# Tuning a nanobody against a Roseobacteraceae carrier domain

The target is a carrier domain-containing protein from Roseobacteraceae, and the sequence used here may be just one domain of it.

Target sequence: MADDVRDKVILIVQDTLRAESGRDDLLVAPEDSMDTVPEWDSLNFMRVFLSINEAFEITPDFDDAIHYTSVAKLTDFLREQVT

The binder is a nanobody (VHH) of 126 residues.

Starting sequence: QVQLQESGGGLVQAGGSLRLSCAASGNTFGITLMGWYRQAPGKERELVASIFFFGATKYADSVKGRFTISRDNAKNTVYLQMNSLKPEDTAVYYCAALRLVPLSGPPPSWELTLYWGQGTQVTVSS

Modelled complex:
Amino acid sequence: MADDVRDKVILIVQDTLRAESGRDDLLVAPEDSMDTVPEWDSLNFMRVFLSINEAFEITPDFDDAIHYTSVAKLTDFLREQVT
Amino acid sequence: QVQLQESGGGLVQAGGSLRLSCAASGNTFGITLMGWYRQAPGKERELVASIFFFGATKYADSVKGRFTISRDNAKNTVYLQMNSLKPEDTAVYYCAALRLVPLSGPPPSWELTLYWGQGTQVTVSS
């Protein structure tokens, strides 16, 4: 379901950013993106990209990387891949 | 602007080896991911191998164990070592690079840009 995909995306992004920043209290909301979360930088973009692709068992093209910059874009992209 | 220059393609007998190179020049700051695609006539382009800035690599199932991607950070160059080549590996091979840089301004944002090389032909004869 749509909420399941979004919730999984939020969890993966949040866990990735917490692990890399050491901020156990960091929260990621459905409207968050690389533009709104300082810890979501280019290095953590790469880690999120790897973690999402592994978790959802997908091999996206480089063109698909644009969707990995926000929770909303990523959720929409993944719904198209898993349905 | 990033420029990608491929080299190392050519004609080779089945079972042989080739090494492709892709040198990046220009505004190379922020390149997060580089890789190789290939496209045979009448087929869709496919990702062959990729390498992340921090060294992680990924391979298509069809090339695992035969191809190795590597990076020379000092030269801004990635390599594709292709061993045990098969006629099915015949394609134009394209280098690709993903660049992700911050843009200042109200509001701050990120710019994601994909760059492509011109391609190099690899032909494997039986």

Residues are numbered sequentially along each chain, without an antibody numbering scheme. The helical part of the target's site offers the hydrophobic residues L43, F45, M46, F49, L50, F62, A65 and I66, alongside the polar or charged S42, R47, N53 and D63. Loops contribute M34, D35, W40, D41, T59, P60 and D61.

In the starting design, the binder's CDR2 loop lies over target M46, F49 and L50, while CDR3 reaches from target M34 across F45 to I66. Residues from all three CDRs and the framework gather around target F62.

Each trial makes one or two substitutions in the template, meaning the best design so far, and is judged against it. All structures and binding effects here are computed, and none is measured.

## Trial 1: F52N

In the prediction, F52N seems to diminish affinity sharply. Binder F52, in CDR2, rests against target M46, F49 and L50. Asparagine is smaller and polar, so it probably covers this greasy patch poorly. The variant has no reliable modelled placement, which leaves its contacts unknown. The starting design remains the template.

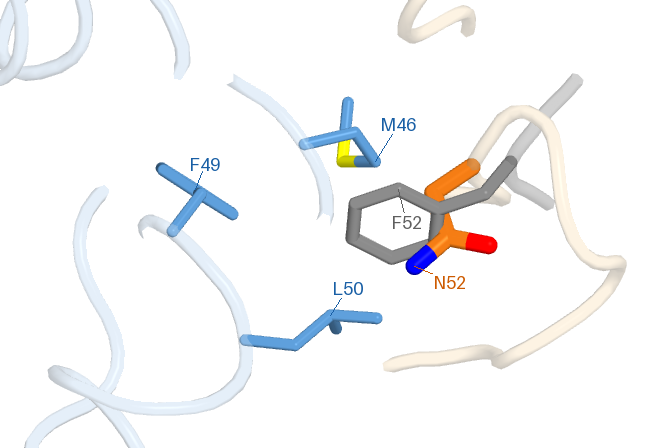
F52N beside target M46, F49 and L50, with the old side chain in gray, the new one in orange and target residues in blue. Dashes in these pictures mark polar contacts in a single prediction; the text follows the consensus of the predictions, so the two can differ.

## Trial 2: W110V and L112Q

Put simply, W110V and L112Q together are predicted to make this binder stick to the target far less tightly. Both sit in CDR3. W110 lies against target M34, D41 and S42, hydrogen-bonds to the backbone of M34, and uses its own backbone to bond to D35. Binder L112 touches target F45, A65 and I66.

Valine lacks tryptophan's broad ring, and glutamine brings a polar amide to a nonpolar surface. Either could be responsible, and no dependable bound structure emerges. Neither is kept.

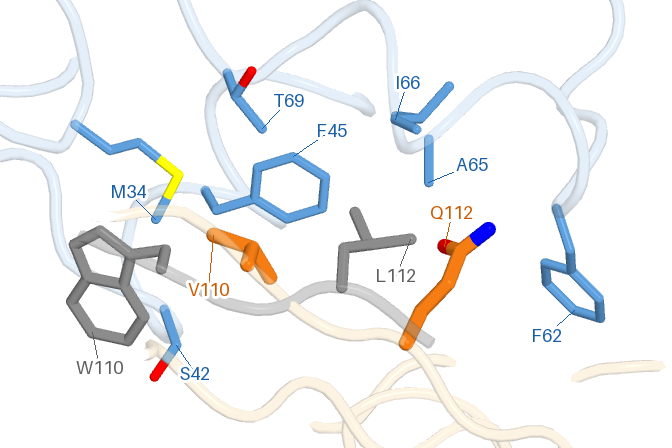
W110V and L112Q with target M34, S42, F45, F62, A65, I66 and T69.

## Trial 3: L114E

The computed consequence of L114E is greatly weakened binding. Binder L114, in CDR3, leans on target F62 and D63. The variant cannot be placed with confidence, but glutamate would plausibly be a poor partner for both, offering the ring less hydrophobic surface and repelling the aspartate. The template keeps leucine.

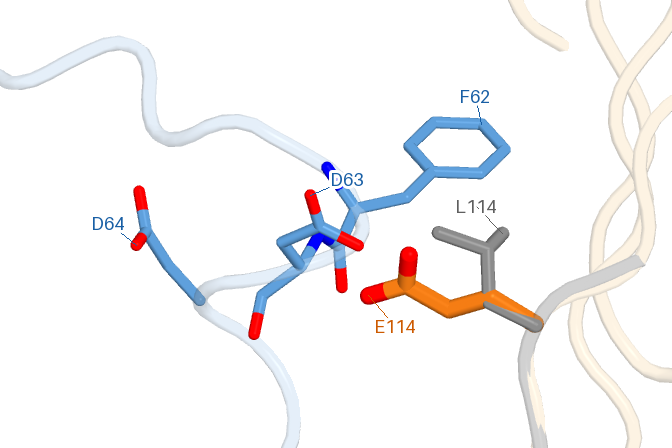
L114E, laid onto the template's pose, near target F62, D63 and D64.

## Trial 4: F54I

F54I seems to enhance predicted affinity. In CDR2, F54 touches target M46, R47 and L50, whereas isoleucine touches only M46. A compact hydrophobic side chain may fit more comfortably here, although the contacts alone do not explain the gain. F54I enters the template.

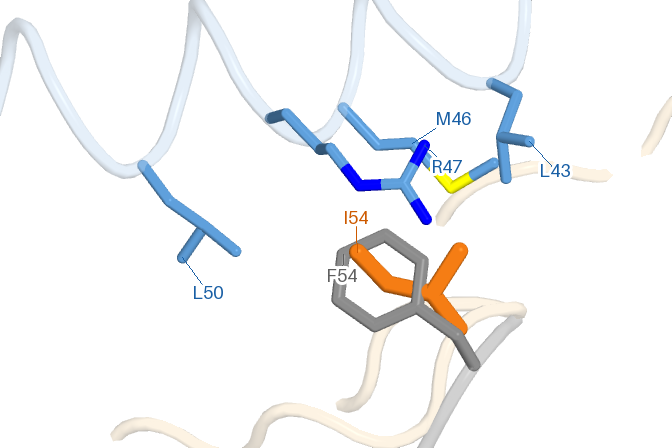
F54I with target L43, M46, R47 and L50.

## Trial 5: G35L and S109R

In short, the binder is expected to hold the target much less tightly with G35L and S109R. Binder G35, in CDR1, only grazes target F62, and binder S109, in CDR3, only grazes target D35. Glycine has no side chain, so leucine might crowd the space around F62, while arginine adds both bulk and charge. With no trustworthy model of the complex, this trial cannot separate the two effects. The template is unchanged.

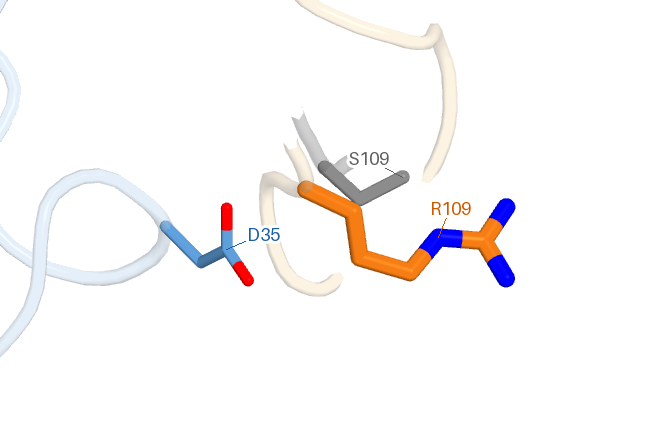
S109R, laid onto the template's pose, beside target D35.

## Trial 6: P108K and L114H

The predicted consequence of P108K with L114H is weakened binding. At CDR3 position 108, proline and lysine alike make only glancing contact with target D35. Binder H114 keeps leucine's contacts with target F62 and D63 and adds a hydrogen bond to the F62 backbone. Framework Y37 also gains packing and a hydrogen bond with target D61.

These added contacts do not explain the loss. Burying a more polar side chain may cost more than its hydrogen bond repays, or removing proline may loosen the loop. Both substitutions are dropped.

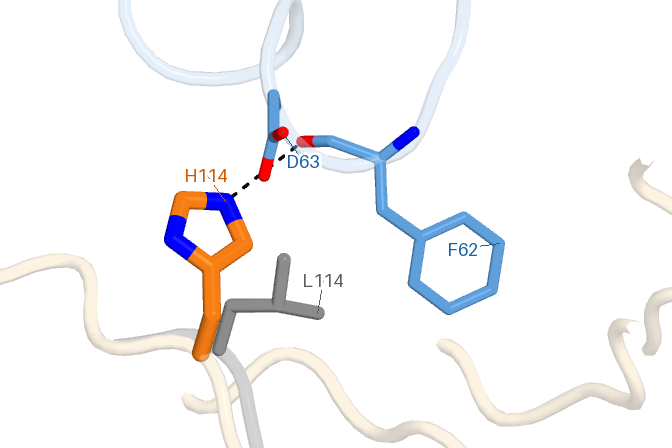
L114H beside target F62 and D63.

## Trial 7: L33S

L33S seems to leave modelled affinity about intact. Serine at this CDR1 position still touches target F62, as leucine does. Elsewhere, binder Y37 gains a hydrogen bond to target D61, and binder I54 and K58 reach target R47 and P60, respectively. Meanwhile binder L47 loses target F62, and binder F53 loses target M46. These shifts may roughly cancel, and the template keeps L33.

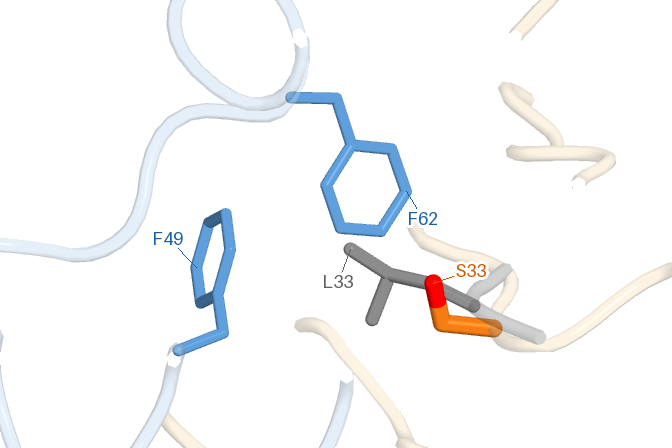
L33S with target F49 and F62.

## Trial 8: W110V

Put simply, W110V alone makes the binder stick far less tightly in the prediction. Valine retains contact with target M34 and the backbone hydrogen bond to D35, but loses the bond to the M34 backbone and the packing against D41 and S42. Tryptophan's indole provides both a wide surface and an NH donor, and valine's side chain has neither.

This substitution could be enough to account for trial 2, so the effect of L112Q remains unknown. W110 stays.

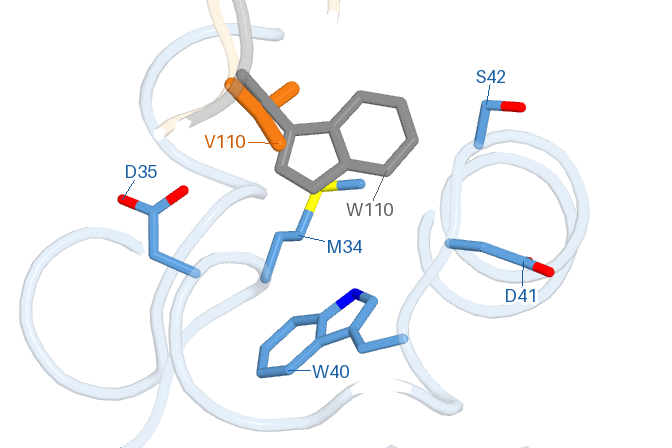
W110V with target M34, D35, W40, D41 and S42.

## Trial 9: S109R

The computed consequence of S109R is essentially preserved binding. Like serine, arginine only brushes target D35, and no salt bridge appears despite their opposite charges. Because the template is the same as in trial 5, that earlier loss now points toward G35L, alone or through the combination. S109R is not adopted.

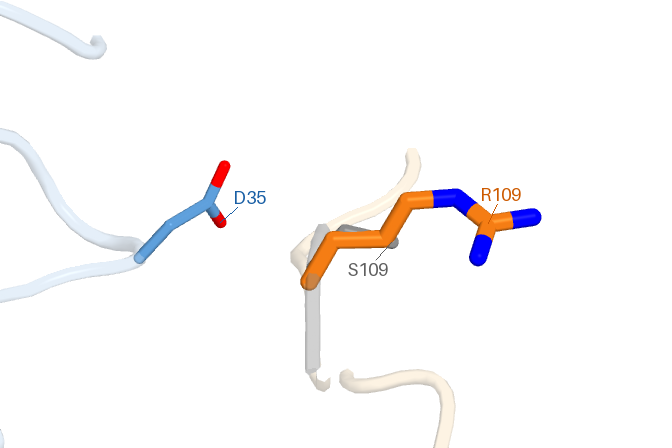
S109R beside target D35.

## Trial 10: T32V and K58M

Together, T32V and K58M seem to enhance computed affinity. In CDR1, T32 touches target M46. Valine swaps threonine's hydroxyl for a methyl group and touches both F45 and M46. In CDR2, K58 lies against target L50, whereas methionine only skims target N53.

A better hydrophobic match at position 32 is a plausible explanation, but removing the lysine's charge may also matter, so neither substitution can take the credit alone. Both join F54I in the template.

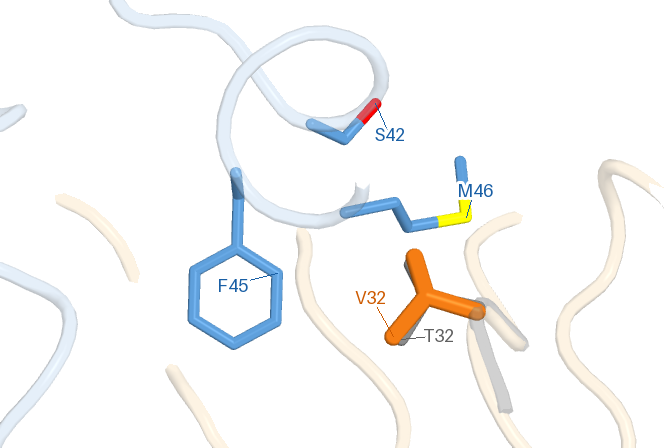
T32V with target S42, F45 and M46.

## Trial 11: S109R

On the updated template, S109R is predicted to make the binder stick about as tightly as before. Either side chain again makes only marginal contact with target D35, suggesting that this position contributes little even though it adjoins binder W110. Serine stays.

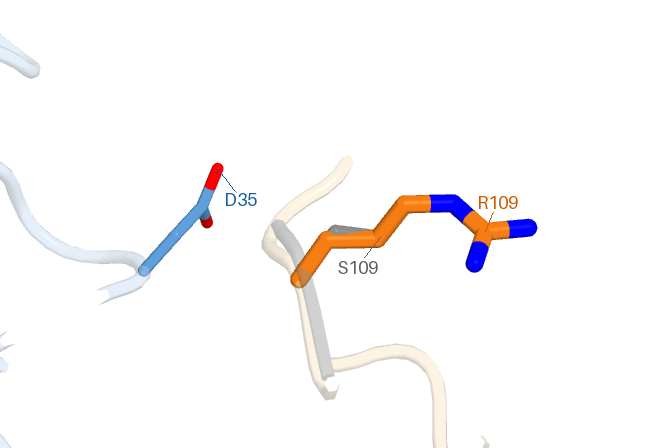
S109R next to target D35.

## Trial 12: W110L

The modelled consequence of W110L is severely weakened binding. Leucine still touches target M34, but the hydrogen bonds to M34 and D35 disappear, along with the packing against D41 and S42. Binder L98 also loses target A65. Since leucine and valine both fall far short, hydrophobicity alone appears insufficient here, and the indole's shape and donor probably matter. The template retains W110.

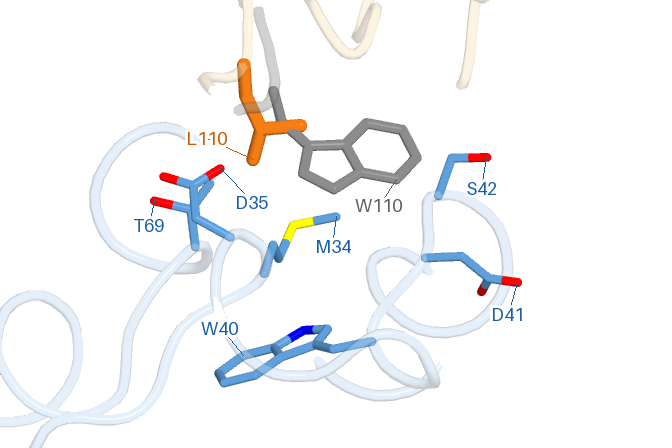
W110L with target M34, D35, W40, D41, S42 and T69.

## Trial 13: F52N

F52N seems to diminish predicted affinity steeply on this template too. This time its contacts can be inspected: asparagine keeps target M46 but gives up F49 and L50. Nearby, binder F53 picks up target S42 and L43, while binder I54 loses target M46. The polar residue apparently leaves the hydrophobic patch poorly covered and alters how CDR2 sits. The substitution is discarded.

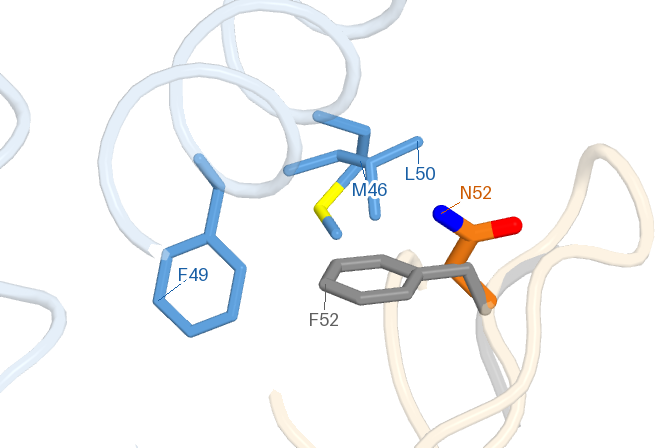
F52N with target M46, F49 and L50.

## Trial 14: L114D

Put simply, L114D is expected to loosen the binder's hold on the target. In this template L114 rests on target F62. Aspartate loses that contact and places its negative charge near target D63. Further along CDR3, L98 loses target A65 and L112 loses target F45.

Repulsion combined with lost packing would explain both this result and the larger drop with glutamate, although those trials use different templates. Leucine is retained.

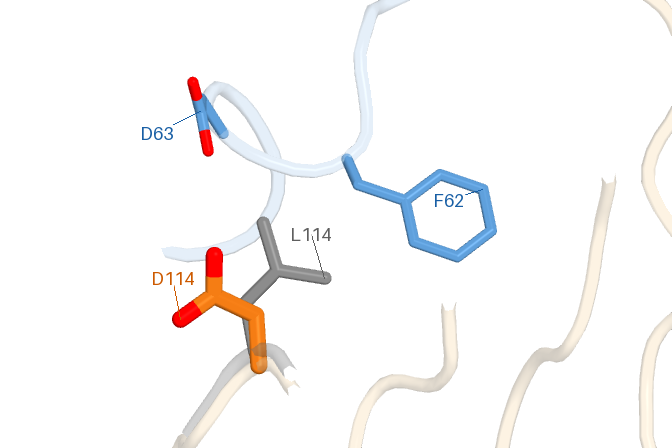
L114D beside target F62 and D63.

## Trial 15: F52L

The predicted consequence of F52L is strengthened binding. Leucine gives up target L50 but holds M46 and F49. Binder L33 and M58 now also reach F49, and binder Y37 gains a hydrogen bond to target D61, although binder L98 loses target A65.

Leucine and asparagine are similarly branched but differ greatly in polarity. Their contrast suggests that position 52 needs a hydrophobic side chain that reaches target F49, and that one smaller than phenylalanine may let its neighbours close in. F52L enters the template.

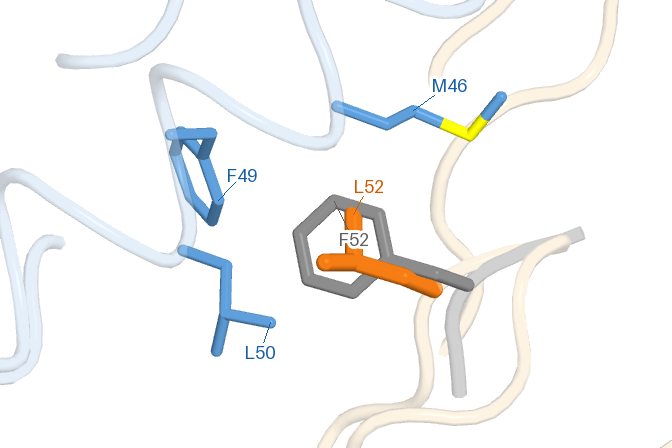
F52L with target M46, F49 and L50.

## Trial 16: V32W and L112F

V32W with L112F seems to diminish modelled affinity. Tryptophan keeps valine's contacts with target F45 and M46 and adds F49 and A65. Phenylalanine touches target A65 and I66, just as leucine does. Binder L52 gains target L50, but binder Y37 loses its bond to target D61 and binder F53 loses target M46. The extra bulk may push other parts of the interface out of place, though either substitution could be the cause. Neither is kept.

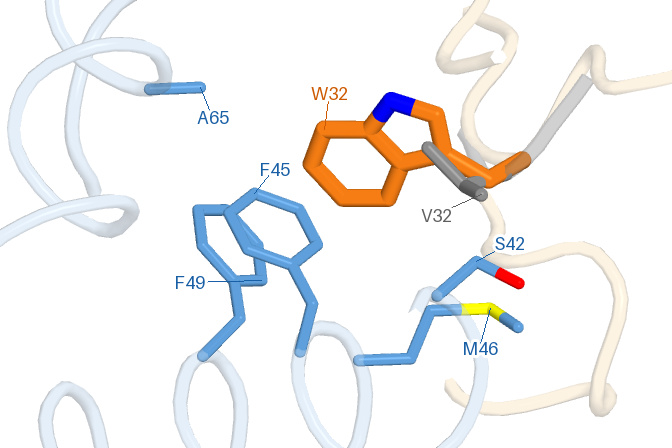
V32W with target S42, F45, M46, F49 and A65.

## The final design

The best design is the template from trial 15, carrying T32V, F52L, F54I and K58M. It is predicted to bind far better than the starting design, and its interface is modelled with confidence.

Final sequence: QVQLQESGGGLVQAGGSLRLSCAASGNTFGIVLMGWYRQAPGKERELVASILFIGATMYADSVKGRFTISRDNAKNTVYLQMNSLKPEDTAVYYCAALRLVPLSGPPPSWELTLYWGQGTQVTVSS

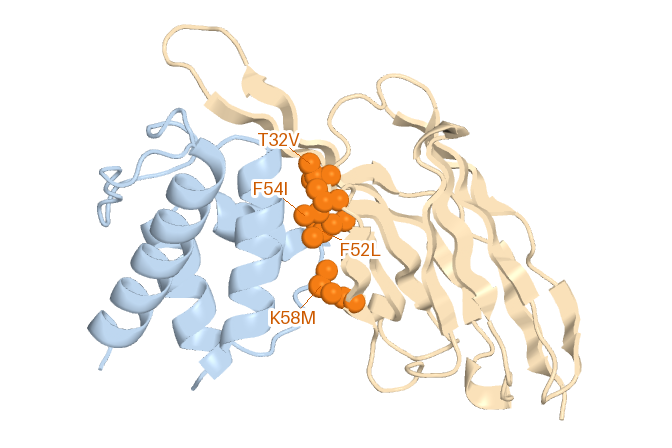
The whole final complex, with the target in pale blue, the binder in pale orange and the side chains that differ from the start as orange spheres.

## What this target wants from a binder

The predictions favor tryptophan at binder position 110, where it combines packing and hydrogen bonding around target M34, D35, D41 and S42. Over target F45, M46 and F49, they favor moderately sized hydrophobic side chains: leucine at 52, isoleucine at 54, and valine at 32 with methionine at 58, which are supported only as a pair.

Target F62 stays surrounded by binder L33, Y37, L47, S50, A96, L98 and L114. Leucine is the best-supported choice at 114, while position 33 tolerates serine. Binder L112 covers target A65 and I66, though it is never varied alone, and position 109 accepts serine or arginine.

The predictions argue against valine or leucine at 110, asparagine at 52, and an acidic residue at 114, beside target D63. Less directly, they warn against leucine in place of binder G35 and against large aromatics at 32 and 112 together. Across these trials, a side chain's fit and chemistry appear to be a better guide to predicted binding than how many residues it touches.